The nanobody covered a largely helical surface of CRRSP14, the putative cysteine-rich repeat secretory protein 14 of Arabidopsis thaliana. Two helical stretches presented hydrophobic side chains there, interspersed with charged and amide groups.

Target sequence: LNMNNPYLYHKCSANQGEYKLGSLYKKSLDSGIQQLSKDNEVFRGGFVYMDHTDPNGTLRVYITFQCRGDIYGSHCRSCFATARAELFKRCPRDKAAIIWYDQCFLEFSSISTGGKINYDDNICIDTARARPNAKTHTGDDSVLEFLRLFENLTNIAVTKRNNFVKDVEKPALYAAGEKRFGNKKIYVMVQCTHDLTPRACVECVNHNVRQFQDCYEDKPVGLKKGARVLGRSCNFRFERYPFVNAKTSPNYLKF

Starting nanobody (VHH) sequence: QVQLQESGGGLVQAGGSLRLSCTTSGFTFSYYAFSWFRQAPGEEREFVGAISMSGENTEYADSVKGRFTISRDNAKNTFYLQMNSLKTEDTAVYYCAADRSFYWAYESSRYDYWGQGTQVTVSS

Modelled complex:
């Protein structure tokens, strides 16, 4: 299993404005991030949405952090530490920003985002080649079988609870698996932020898959070596090599 | 070029049954999830039910659950709504809709393609 945790992308959101060095906003943001860093339940569960305010209740900062659904404990904490350092380095003055790593993402905002799908910024990343502008036919059975695998994974993600976290009835909102397509084996994953309802997660994944189809509609899935679409509320990924730990992935599916 | 055409609507007495069909052309049927919506005069379009791309997953609005059944036939490029135990409240224009995804959407604005609608009238 490859435990590499590469940087993927970041966005500094200019539309929420900037804060000044020493401002109450920055102090509140730092306080919220520090509080998050000390909360062992965050790294045990792999998710937090924090509505943090200054002592006088005059400013609110919203922080979201999530580890990939197979990453818990010290690996999740390590990803947080990396994401925290790089996010502030890359977005030093923005009131809202997000950074994605292979194993986690960290986001903060001045506007409440909890429980709602954020459709902004769907980032298409593939491992085979740069995005082409070509138009071609696609409709072969391998594309259909691939999309059916995502359907199966999404159903598992929104119906089955996380079997590694006791006494939680909510579905995991994560699923991963593998399937053989002829002489190839494909590894797949879907994940929603854990603050979404099951219905919202389905909506998010549908939107995310549509973005993939729009990015790569003219290329057969069987020709790609791997791809993912990063969203603020959900993401999916497929590769020709294992990229999640099957032993710590809840409800891992084999065909 | 893309076309969705509903058929099978009509007048039926309460307690009766109708089967609607949505025949499609101009796209690869098997890549789409499909939904039925309905609209009574003066009201917004209302989700009735949906079927996933594979046909293995379905969902129905609470008001029709247990009475309506959705199916698809990829060989005929056709999507169906079987309506049983019809009530006067089911009177509406029924629309089929296609979403290029493996699951459906609940919001009508998410759908790429729509049919022209077929009238279903349930008399008491």
């Amino acid at each position: 299993l490859n435990m590499n945790n590469p940087y993927l992308y970041h966005k500094c959101s200019a539309n929420q404005g900037e804060y000044k060095l020493g401002s109450l906003y920055k102090k509140s943001l730092d306080s919220g991030i520090q509080q998050l860093s000390k909360d062992n339940e965050v790294f045990r569960g792999g998710f937090v949405y924090m509505d943090h305010t200054d002592p006088n209740g005059t400013l609110r900062v919203y922080i979201t952090f999530q580890c990939r659904g197979d990453i818990y404990g010290s690996h999740c904490r390590s990803c947080f530490a990396t994401a925290r350092a790089e996010l502030f380095k890359r977005c030093p003055r923005d009131k809202a920003a997000i950074i994605w790593y292979d194993q986690c993402f960290l986001e903060f905002s001045s506007i409440s985002t909890g429980g709602k799908i954020n459709y902004d910024d769907n980032i298409c990343i593939d491992t085979a080649r740069a995005r082409p502008n070509a138009k071609t036919h696609t409709g072969d059975d391998s594309v259909l079988e691939f999309l059916r695998l995502f359907e199966n994974l999404t159903n598992i993600a929104v119906t089955k609870r996380n079997n590694f976290v006791k006494d939680v009835e909510k579905p995991a909102l994560y699923a991963a698996g593998e399937k053989r397509f002829g002489n190839k084996k494909i590894y797949v994953m879907v994940q929603c932020t854990h603050d979404l309802t099951p219905r919202a997660c389905v909506e998010c994944v549908n939107h995310n898959v549509r973005q993939f189809q729009d990015c790569y509609e003219d290329k057969p899935v069987g020709l790609k070596k791997g791809a993912r679409v990063l969203g603020r509320s959900c993401n999916f990924r497929f590769e020709r090599y294992p990229f999640v730990n099957a032993k710590t992935s809840p409800n891992y599916l084999k065909f | 070029q893309v076309q969705l055409q509903e058929s099978g609507g009509g007048l039926v007495q309460a307690g009766g049954s109708l089967r609607l069909s949505c025949t499609t052309s101009g796209f690869t049927f098997s890549y789409y999830a499909f939904s039925w919506f309905r609209q009574a005069p003066g009201e917004e379009r209302e989700f009735v039910g949906a079927i996933s791309m594979s046909g293995e997953n379905t969902e129905y609005a609470d008001s029709v659950k247990g009475r309506f059944t959705i199916s698809r036939d990829n060989a005929k490029n056709t999507f169906y709504l079987q309506m049983n135990s019809l009530k006067t409240e089911d009177t509406a224009v029924y629309y089929c809709a296609a979403d290029r995804s493996f699951y459906w959407a609940y919001e009508s604005s998410r759908y790429d393609y729509w049919g022209q609608g077929t009238q279903v009238t349930v008399s008491s």

All structures and effects on binding came from computed models of the complex, not from measurement. Residues were numbered sequentially along each chain, without an antibody scheme, and each mutant was compared with its parent, the best design up to that point.

In the starting model, the binder's CDR2 lay against the first helix, where Ser52, Ser54 and Asn57 hydrogen-bonded to target Glu151. CDR3 spanned both helices, and binder Glu59 and Asp99 formed salt bridges with target Arg199 and Arg210, respectively.

The first mutant, W104M with A105T in CDR3, had lower predicted affinity. Binder Trp104 had made a backbone hydrogen bond to target Asn206, which Ala105 only grazed. The mutant could not be placed reliably on the target, so neither replacement could be singled out.

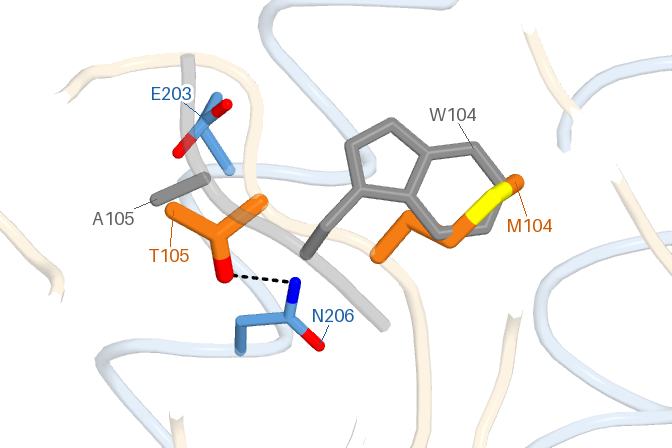
W104M and A105T near target Glu203 and Asn206, with old side chains in gray, new ones in orange and target residues in blue. These views use one predicted model apiece and draw its polar contacts as dashes; only those that persist from model to model count as bonds in the text.

The pair F102Y and W104F was computed to be slightly favorable. Binder Tyr102 stayed against target Phe150, Glu151 and Val209, exchanged Val205 for Leu147, and added a hydrogen bond to Thr154. A hydroxyl plausibly suited the polar edge of this hydrophobic patch. Binder Phe104 kept the backbone bond to target Asn206, and Arg110 gained a salt bridge with target Glu203. Both replacements passed into the new parent, their separate effects unresolved.

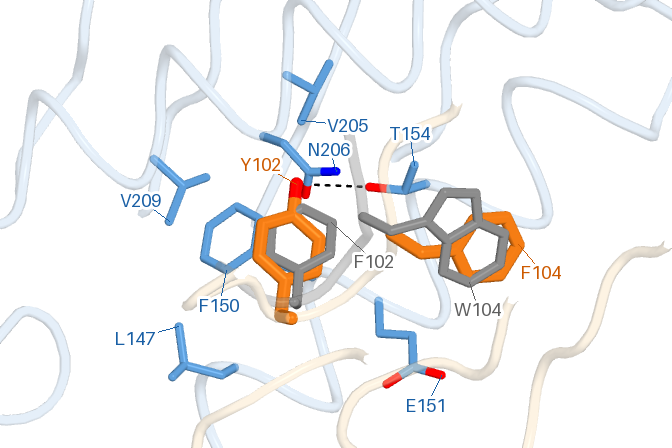
F102Y and W104F among target residues including Leu147, Phe150, Thr154 and Asn206.

Combining S54A with the reversion F104W was expected to reduce affinity greatly. Binder Ser54 had rested on target Arg148 and hydrogen-bonded to Glu151, and the mutant gave no dependable complex. Because tryptophan at position 104 had been tolerated in the starting design, the missing serine hydroxyl was the likelier cause.

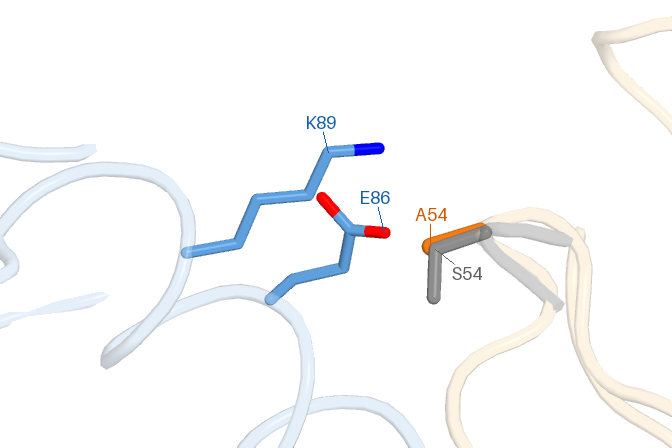
S54A near target Glu86 and Lys89, with the parent laid onto the mutant's pose.

The CDR2 mutant carrying S52R and M53L was predicted to bind far worse. In the parent, Ser52 hydrogen-bonded to target Glu151 and Met53 lay on target Leu144 and Leu147. The mutant's position was uncertain. Arginine may have been too bulky for the serine's place despite its complementary charge, although the leucine could also have contributed.

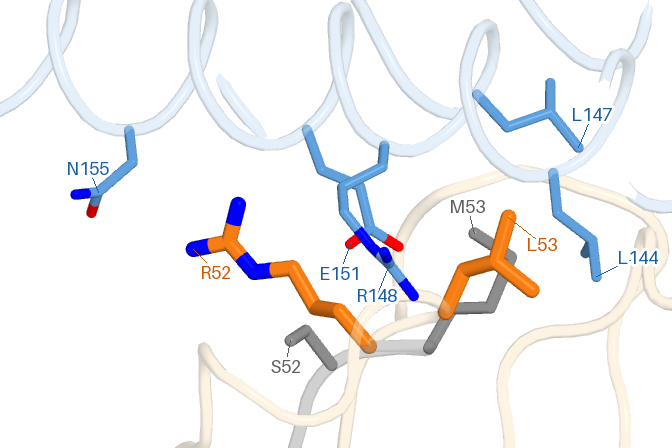
S52R and M53L beside target Leu144, Leu147, Arg148 and Glu151.

With N57Q alone, predicted affinity was much lower. Binder Asn57 had hydrogen-bonded to target Glu151 and leaned on Asn155, whereas the mutant found no convincing placement. Glutamine carries the same amide one methylene farther out, which suggested that reach mattered here as well as chemistry.

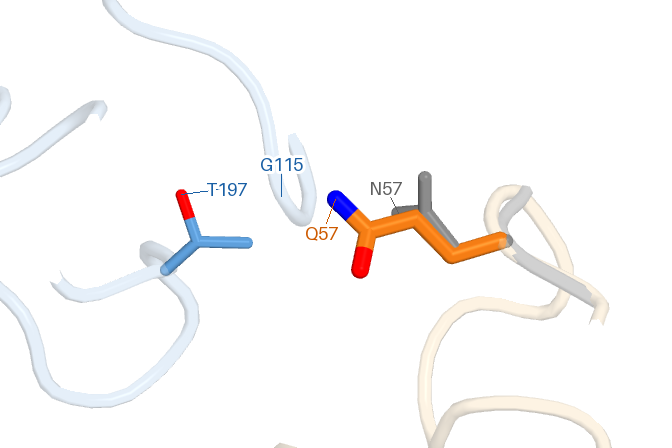
N57Q near target Gly115 and Thr197, with the parent superimposed on the mutant's pose.

Introducing M53W and A105W together was expected to enhance affinity. Binder Trp53 covered target Leu144 and Leu147 as methionine had, but also reached Arg148 and hydrogen-bonded to Glu151. On the other helix, binder Trp105 spread over target Glu203, Asn206, His207 and Arg210, a surface that alanine had left mostly uncovered. The broad indole rings probably filled out the interface, though neither was tested alone. This mutant became the parent.

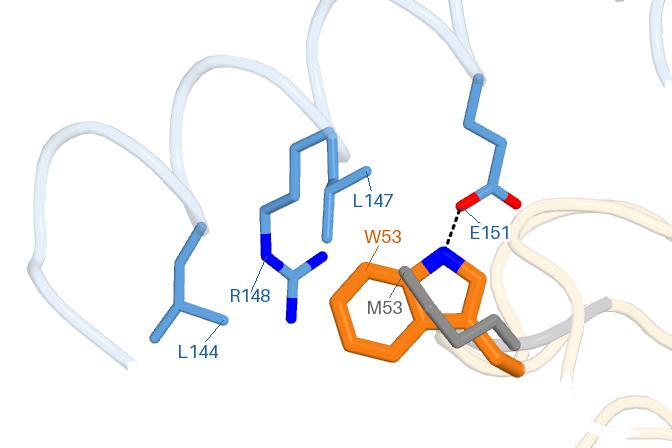
M53W beside target Leu144, Leu147, Arg148 and Glu151.

The reversion W53M, paired with N57L, was computed to be strongly unfavorable. It removed the side chains at both positions that had hydrogen-bonded to target Glu151, and no trustworthy complex emerged. Methionine had supported a defined pose earlier, so suspicion fell mainly on the nonpolar leucine beside the target's carboxylate.

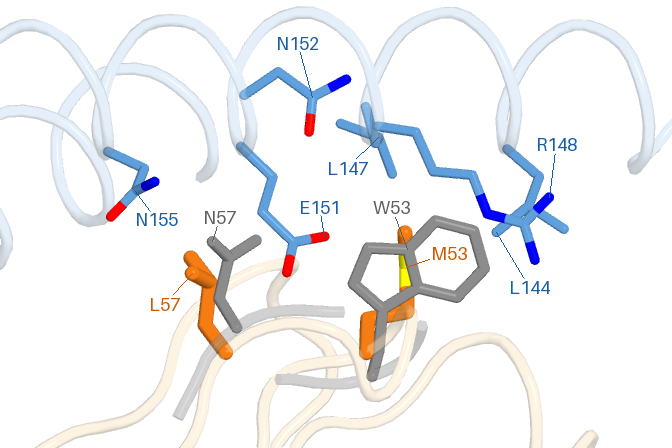
W53M and N57L with target Leu144, Leu147, Arg148, Glu151 and Asn155.

The single replacement W105N was expected to hurt considerably. Binder Asn105 still touched target Glu203 and hydrogen-bonded to Asn206, but no longer reached His207 or Arg210. Binder Tyr102 also lost its packing against target Phe150 and Glu151. A small polar group apparently could not substitute for the large ring, which may have helped to seat the whole loop.

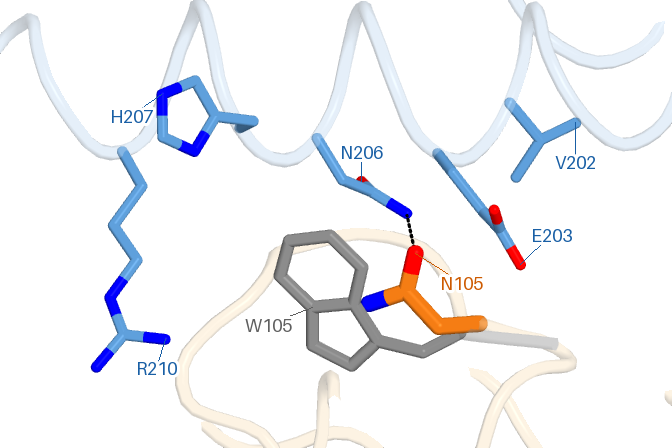
W105N beside target Glu203, Asn206, His207 and Arg210.

Predicted affinity was far lower for Y103E. Binder Tyr103 had bridged the helices, contacting target Glu151, Thr154 and Val202 and hydrogen-bonding to Asn155. The mutant could not be modelled with confidence, perhaps because glutamate both removed the ring and brought negative charge toward target Glu151.

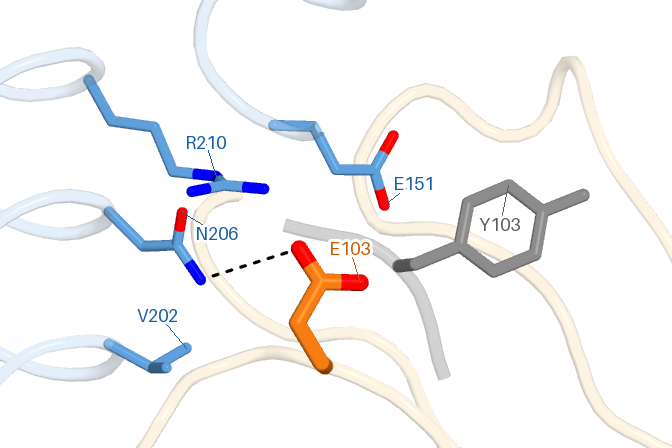
Y103E with target Glu151, Val202, Asn206 and Arg210, the parent overlaid on the mutant's pose.

The R110S mutant was predicted to bind worse. Binder Arg110 had hydrogen-bonded to target Tyr119 and His207 and paired with Glu203, whereas serine merely brushed target Glu203 and Arg210. Those interactions seemed to require arginine's length and positive charge.

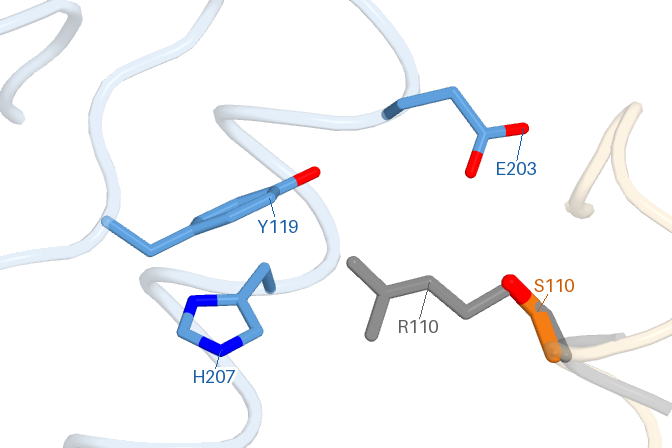
R110S beside target Tyr119, Glu203 and His207.

The replacement E59D was computed to be highly favorable and was carried into the parent. Binder Asp59 formed a salt bridge with target Arg199, just as glutamate had, and Tyr102 gained packing against target Thr154. The shorter acid may have let the binder settle more closely, but the contacts did not explain so large an effect.

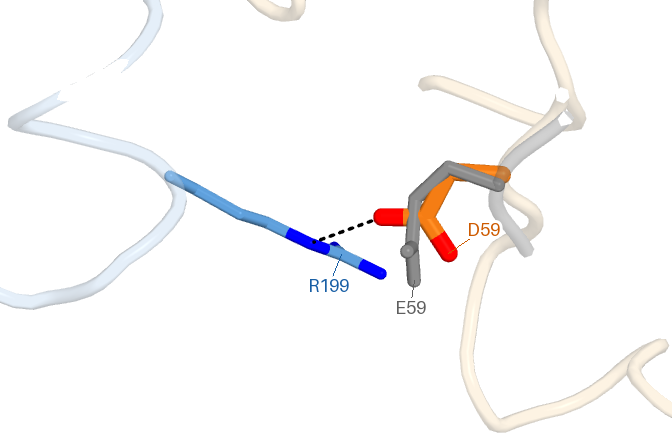
E59D beside target Arg199.

S52D was expected to reduce affinity sharply. Binder Ser52 had hydrogen-bonded to target Glu151, and with aspartate in its place the binding mode was undefined. Exchanging a hydrogen-bond donor for a carboxylate probably caused repulsion. Together with the earlier arginine mutant, this pointed to a preference for a small, neutral donor.

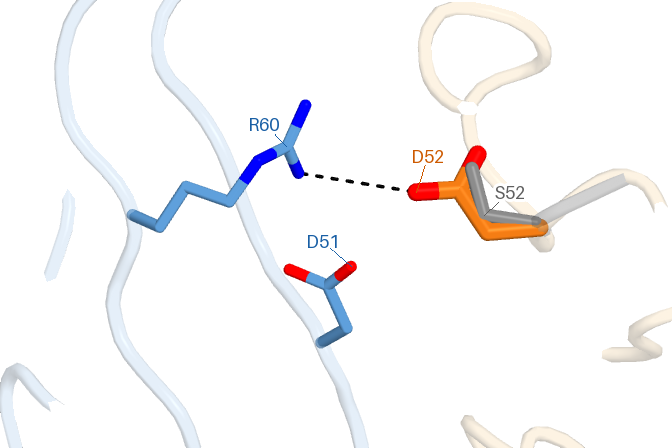
S52D near target Asp51 and Arg60, with the parent laid onto the mutant's pose.

The Y103H mutant had much lower predicted affinity. Binder His103 retained contact with target Thr154 and Val202 but lost Glu151 and Asn155. Nearby, the hydrogen bonds from binder Arg100 to target Arg210 and from binder Ser101 to target Asn206 disappeared. A new salt bridge between binder Asp112 and target Arg210 did not compensate, and the smaller ring appeared unable to span the site.

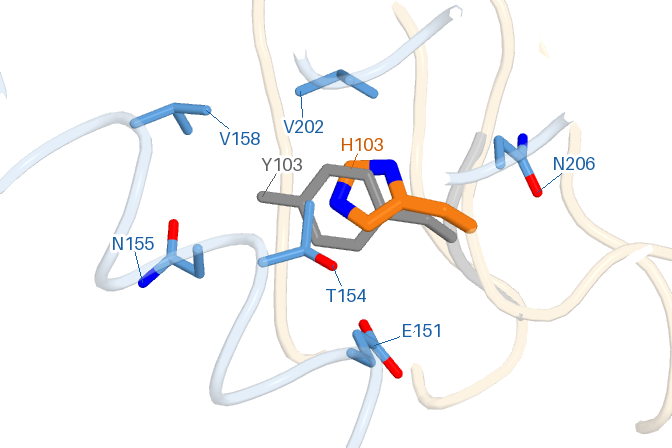
Y103H among target residues including Glu151, Thr154, Asn155 and Val202.

W53V together with D99E was predicted to bind far worse. Binder Val53 made no consistent contact, and Glu99 failed to preserve the salt bridge with target Arg210. Binder Glu56 also lost its pairing with target Arg148, and Tyr102 parted from target Thr154. Either the smaller hydrophobic group or the longer acid could have been responsible.

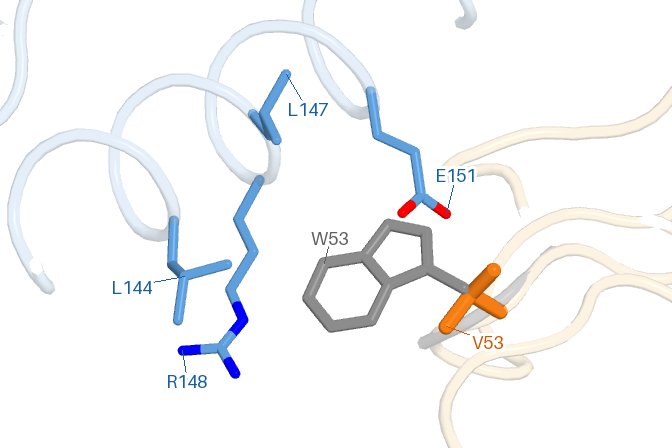
W53V beside target Leu144, Leu147, Arg148 and Glu151.

The best design was therefore the E59D mutant, which also carried M53W, F102Y, W104F and A105W. Its interface was modelled with confidence, and its predicted affinity was far higher than that of the starting nanobody.

Final sequence: QVQLQESGGGLVQAGGSLRLSCTTSGFTFSYYAFSWFRQAPGEEREFVGAISWSGENTDYADSVKGRFTISRDNAKNTFYLQMNSLKTEDTAVYYCAADRSYYFWYESSRYDYWGQGTQVTVSS

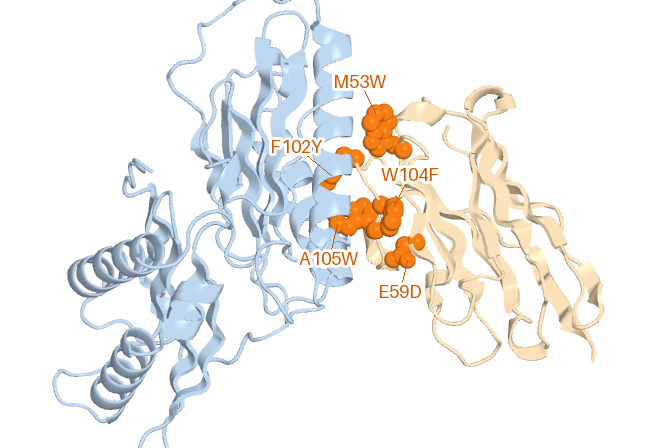
The final complex, with the target in pale blue, the binder in pale orange and side chains that differ from the start as orange spheres.

On the first helix, the predictions favored short, neutral hydrogen-bond donors around target Glu151, supplied by binder Ser52, Ser54 and Asn57, with Trp53 covering target Leu144 and Leu147. Between the helices they favored binder Tyr102 and Tyr103, whose rings buried surface while they hydrogen-bonded to target Thr154 and Asn155. The second helix was best matched by a large aromatic at binder position 105, while position 104 bonded through its backbone and accepted phenylalanine or tryptophan.

Around this core, the models favored complementary charges of suitable length: binder Asp59, Asp99 and Arg110 opposite target Arg199, Arg210 and Glu203. They disfavored placing acids near target Glu151, lengthening or removing the donors around it, and shrinking binder Tyr103, Trp105 or Arg110.